User: The target is a cupin domain-containing protein from Archaeoglobi.

Target sequence: MRLESLKWEDRGVYRVAKGFELSNDCFTQIVEVKPKKEVKKHYHEKQTEIFVILGGEAIMGIGDKVYSAKTGDVFICRPKERHWVKNYGNEPFRILVFKYNYAENDIFWEE

Starting minibinder: DKELQKKMKEILAAYILIGKALIKEFELPPSHPDGKALNKMIKKFEKIQDGNELVTDEALAYGRKRISDVLARNQ

Reply: All structures and binding effects here are model predictions, so experiments might show something different.

User: Does L71K sacrifice binding strength?

Reply: Yes, a great deal of predicted strength is lost, so the starting design stays. Leu71, on the binder's third helix, rests against the target's Ile50, Phe98 and Tyr100. With lysine, no reliable binding arrangement emerges, plausibly because burying a charge in this hydrophobic patch is costly.

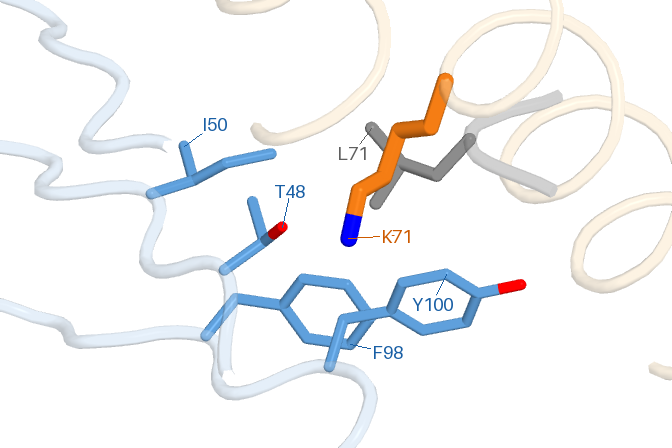
L71K is shown with the old side chain gray, the new one orange, and target Thr48, Ile50, Phe98 and Tyr100 blue. Only one of the repeated predictions is pictured each time, with dashes for its possible hydrogen bonds; the text follows the consensus of the predictions, so the two can differ.

User: Is the L22Q and I67R variant worth synthesizing for tighter binding?

Reply: No, it is predicted to bind far worse. Binder Leu22, on the first helix, only grazes target Ile50 and Ile76, while Ile67, on the third, meets target Phe98. The variant cannot be placed with confidence. Both mutations put polar groups where hydrocarbon was, and either could be responsible.

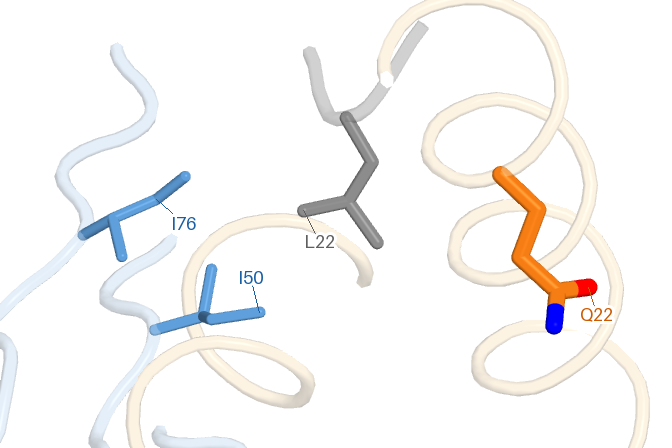
L22Q is overlaid on the earlier design's pose, beside target Ile50 and Ile76.

User: Does R64Q strengthen binding?

Reply: Yes, predicted binding is far stronger, making this the best design so far. On the third helix, Gln64 keeps arginine's contacts with target Leu22 and Phe98, and also meets Cys26, hydrogen bonding to its backbone. A shorter, uncharged side chain probably suits this largely nonpolar spot better. Binder Lys7 also gains a hydrogen bond to the backbone of target Lys18.

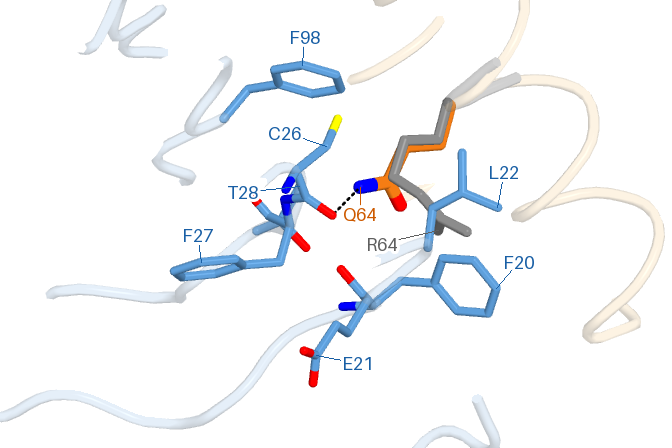
R64Q appears among target Phe20, Leu22, Cys26 and Phe98.

User: Suppose someone swaps in E25L. Is that an upgrade?

Reply: No, it is a large predicted downgrade. Glu25, on the binder's first helix, touches target Ile76 and forms a salt bridge with Arg78. Leucine cannot pair with that charge, and the binder sits differently, with Leu25 against target Phe20. The salt bridge may help set its orientation.

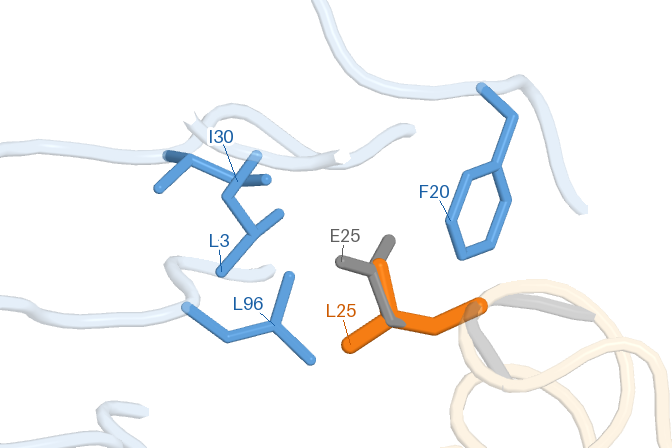
E25L is shown with the old binder overlaid on the new pose, near target Leu3, Phe20, Ile30 and Leu96.

User: Do A61L and K65M sacrifice binding strength?

Reply: No, predicted strength improves, and both join the best design so far. On the third helix, Leu61 meets target Phe20 as alanine did, while Met65 settles against target Leu22, which lysine only brushed. More hydrophobic contact is a likely reason, though neither mutation is tested alone.

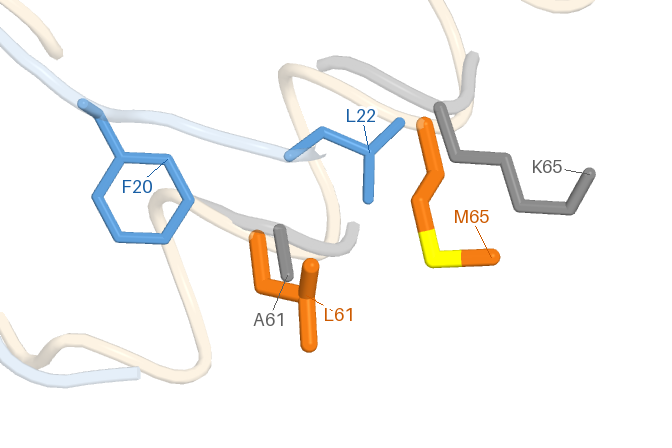
A61L and K65M are drawn with target Phe20 and Leu22.

User: Is a variant with K7M and Q64I worth making?

Reply: Yes, it is expected to bind better and becomes the best design so far. On the first helix, Met7 loses lysine's hydrogen bonds to the target backbone but adds target Leu3 to its contacts with Leu6 and Ile30. Binder Ile64 also gives up a hydrogen bond, and nestles among target Phe20, Leu22, Cys26, Phe27 and Phe98. Together, the added packing seems to outweigh the lost bonds.

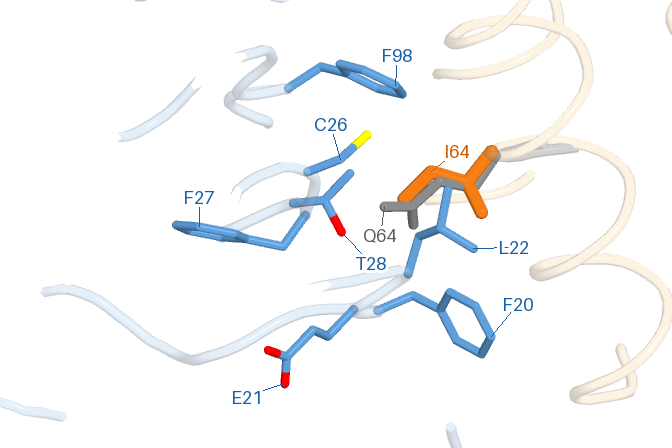
Q64I is shown amid target Phe20, Leu22, Cys26, Phe27 and Phe98.

User: Do L17R and I64V strengthen binding?

Reply: No, modelled binding gets much weaker. On the first helix, Arg17 hydrogen bonds to the backbone of target Gly72 but loses leucine's contact with Val52. The binder's smaller Val64 no longer reaches target Phe20, Cys26 or Phe27. Either loss of packing could matter.

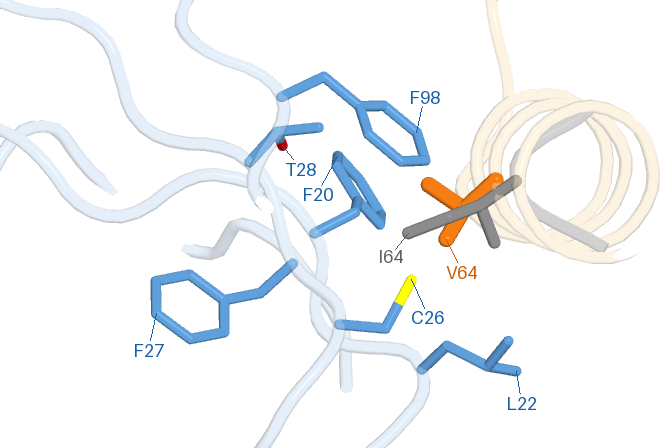
I64V appears with target Phe20, Leu22, Cys26, Phe27 and Phe98.

User: Would swapping in Y15I and L60Q be an upgrade?

Reply: No, the prediction is a steep downgrade. Tyr15, on the binder's first helix, lies against target Thr28 and Phe98, whereas isoleucine finds no consistent partner. Gln60, on the third, still meets target Phe20 but offers a polar amide in place of leucine. Both may contribute.

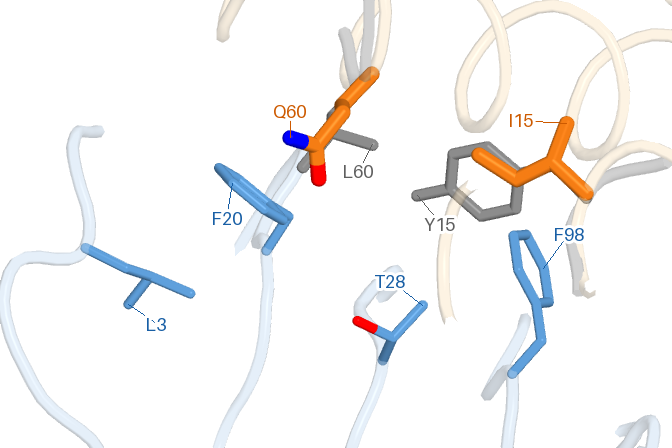
L60Q and Y15I are drawn with target Leu3, Phe20, Thr28 and Phe98.

User: Do A21L and S68L cost binding strength?

Reply: Yes, the computed loss is large. On the first helix, Leu21 keeps target Val74 and adds Ile76; on the third, Leu68 keeps target Tyr100 and adds Cys26. However, binder Tyr15 loses target Phe98, and binder Leu17 loses target Val52. The extra bulk may disturb the surrounding fit.

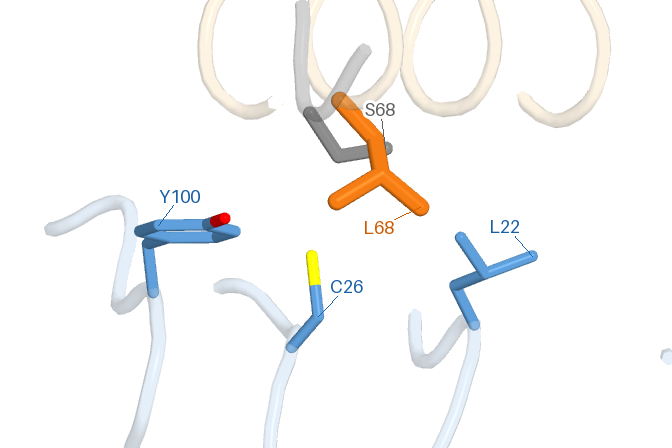
S68L is shown near target Leu22, Cys26 and Tyr100.

User: If I want tighter binding, is D57E with S68A worth synthesizing?

Reply: Probably not; predicted binding looks unchanged, so neither is kept. On the third helix, Glu57 retains target Arg2 and Phe20 and adds a hydrogen bond to the backbone of Leu3. Binder Ala68 touches target Tyr100 as serine did, but the binder's backbone hydrogen bond to that tyrosine disappears, perhaps offsetting the gain.

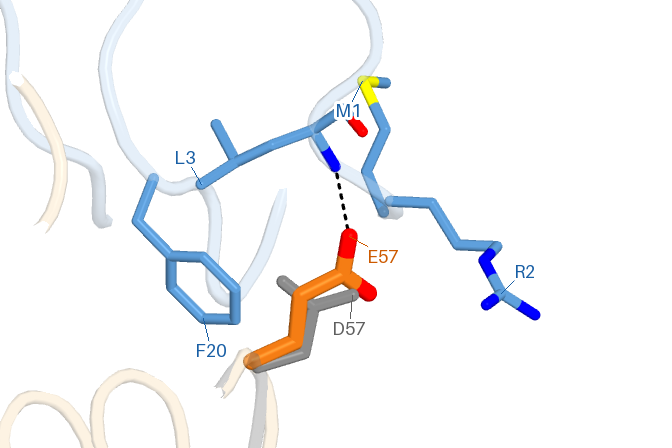
D57E appears beside target Met1, Arg2, Leu3 and Phe20.

User: Does L17I strengthen binding?

Reply: No, modelled binding stays about the same, and leucine remains. Binder Ile17 keeps target Val52 and trades Gly72 for Val74, suggesting that either hydrophobic shape serves here.

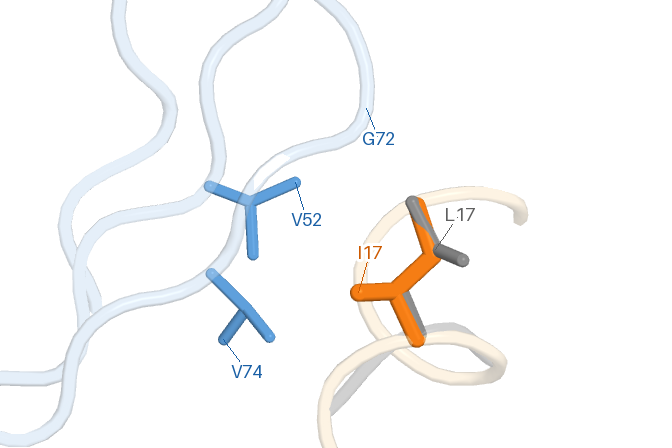
L17I is drawn with target Val52, Gly72 and Val74.

User: Suppose the next step is L71A. Is that an upgrade?

Reply: No, it is a major predicted downgrade. Alanine loses leucine's hold on target Ile50, Phe98 and Tyr100, and binder Tyr15 and Ser68 lose contacts with that patch too. Together with L71K, this suggests the position needs both size and hydrophobicity.

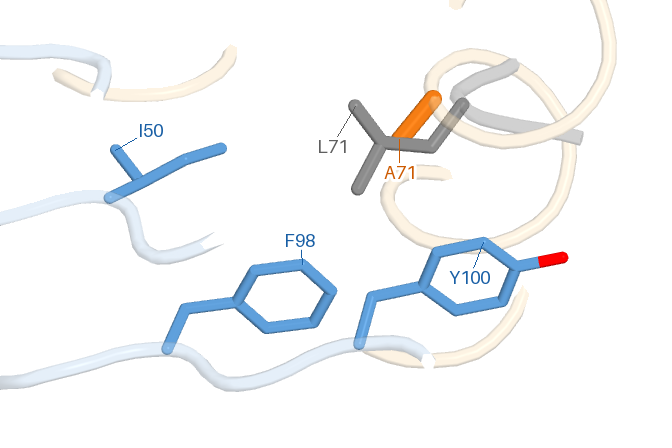
L71A is shown with target Ile50, Phe98 and Tyr100.

User: Do I64F and Q75Y sacrifice binding strength?

Reply: Yes, predicted strength falls sharply. Binder Phe64 keeps isoleucine's partners and adds target Thr28. At the binder's tail, Tyr75 still touches target Thr48 but loses glutamine's hydrogen bond to it. Some packing elsewhere also goes. Crowding by the rings or the missing bond could explain the drop.

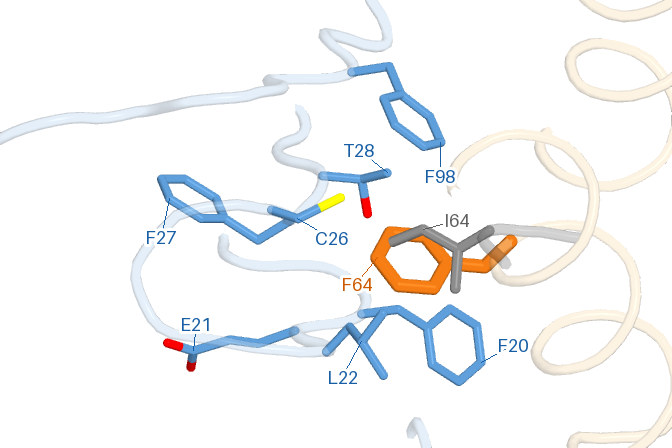
I64F appears among target Phe20, Leu22, Cys26, Phe27, Thr28 and Phe98.

User: Is L4M worth making for tighter binding?

Reply: Probably not; computed binding is about the same, so it is not kept. This position, early in the binder's first helix, exchanges contact with target Leu3 for Ser5 in the same loop.

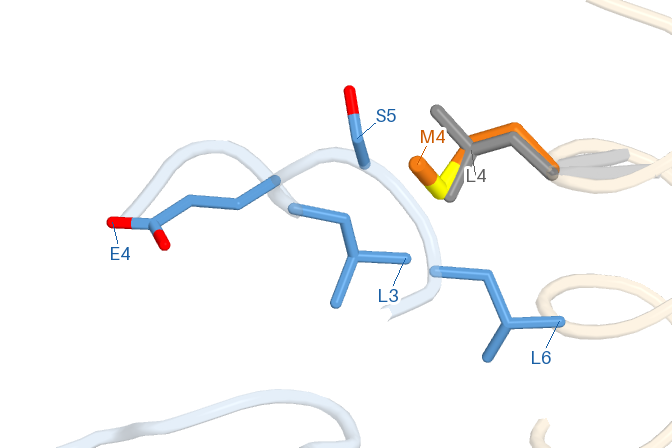
L4M is drawn beside target Leu3, Glu4, Ser5 and Leu6.

User: Do E25R and L60V strengthen binding?

Reply: No, it is predicted to be far weaker. Binder Arg25 still touches target Ile76, but now puts a positive charge beside Arg78, where there was a salt bridge. Binder Val60 stays against target Phe20. Losing the charge pair is a likely cause, consistent with E25L, though the smaller valine may contribute.

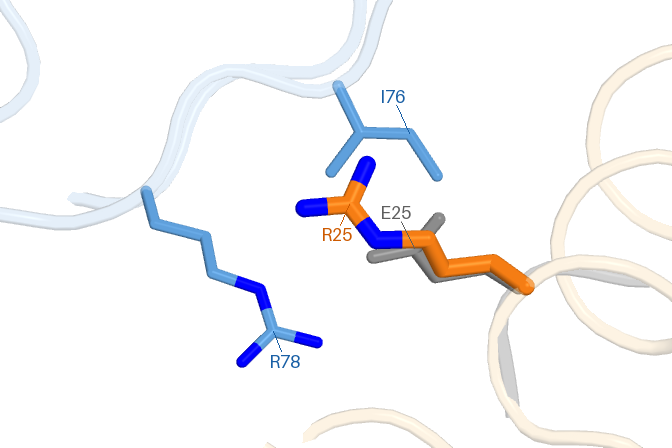
E25R is shown with target Ile76 and Arg78.

User: Would A72H be an upgrade?

Reply: No, the prediction is more of a wash, and alanine stays. On the third helix, His72 keeps the backbone hydrogen bond to target Tyr100 and adds one through its side chain. The contacts don't explain why this brings no gain.

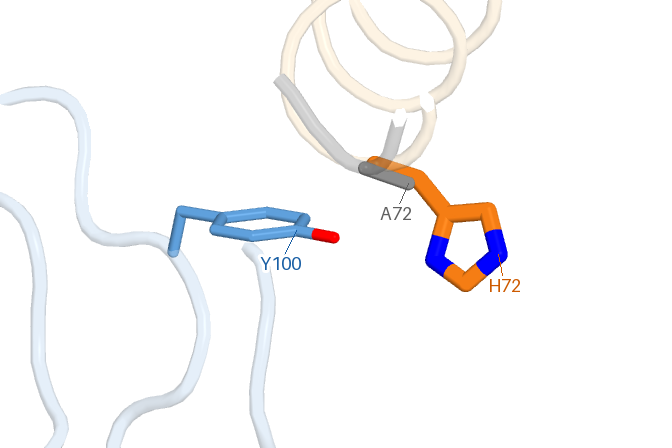
A72H appears next to target Tyr100.

User: Do I11T and Q75N sacrifice binding strength?

Reply: No, predicted strength is preserved, though neither is carried forward. On the first helix, Thr11 meets target Leu96, whereas isoleucine met Gly19. Binder Asn75 keeps both the packing and the hydrogen bond with target Thr48, so a shorter amide appears sufficient.

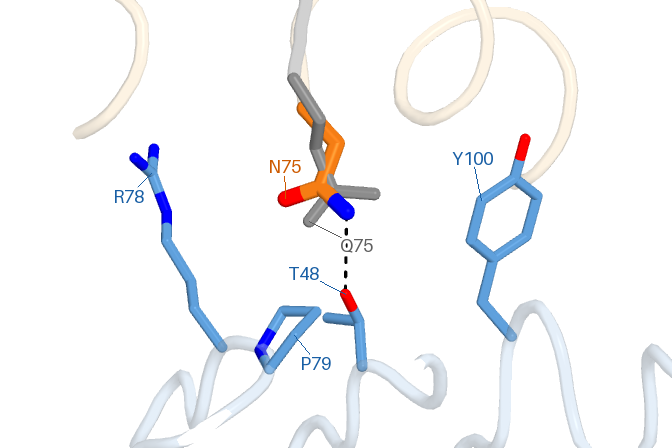
Q75N is drawn with target Thr48, Arg78, Pro79 and Tyr100.

User: Which design is best overall?

Reply: The one carrying K7M, A61L, R64I and K65M relative to the start. It is predicted to bind far better, with a confidently modelled interface.

Its sequence: DKELQKMMKEILAAYILIGKALIKEFELPPSHPDGKALNKMIKKFEKIQDGNELVTDEALLYGIMRISDVLARNQ

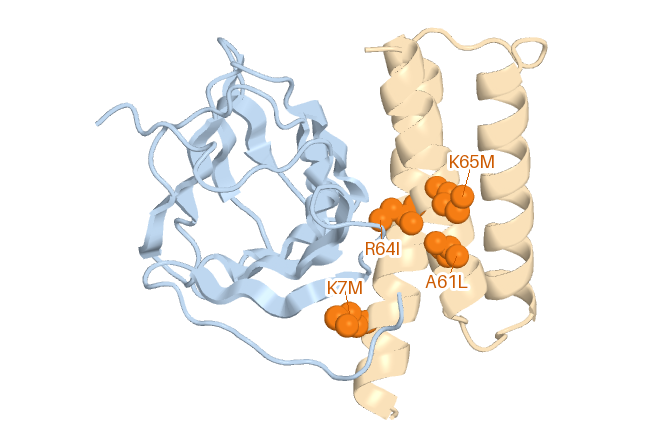
The whole complex shows the target in pale blue and the binder in pale orange, with side chains that differ from the start as orange spheres.

User: What does this target want from a binder?

Reply: The predictions favor two helices laying well-fitted hydrophobic side chains across the target's strands. The clearest requirements are a sizeable nonpolar residue at binder position 71, against target Ile50, Phe98 and Tyr100, and an acidic one at 25, facing target Arg78. Binder position 64 prefers glutamine to arginine, and the best design has isoleucine there.

Paired mutations give less direct support for binder Met7 near target Leu3, Leu60 and Leu61 on target Phe20, Met65 on target Leu22, and Tyr15 and Ile67 on target Phe98. Binder positions 4, 17 and 75 accept similar side chains.

The predictions argue against putting charges on the hydrophobic patches, breaking the salt bridge or shrinking central side chains. They also discourage bulk that wins a local contact at the expense of the surrounding fit.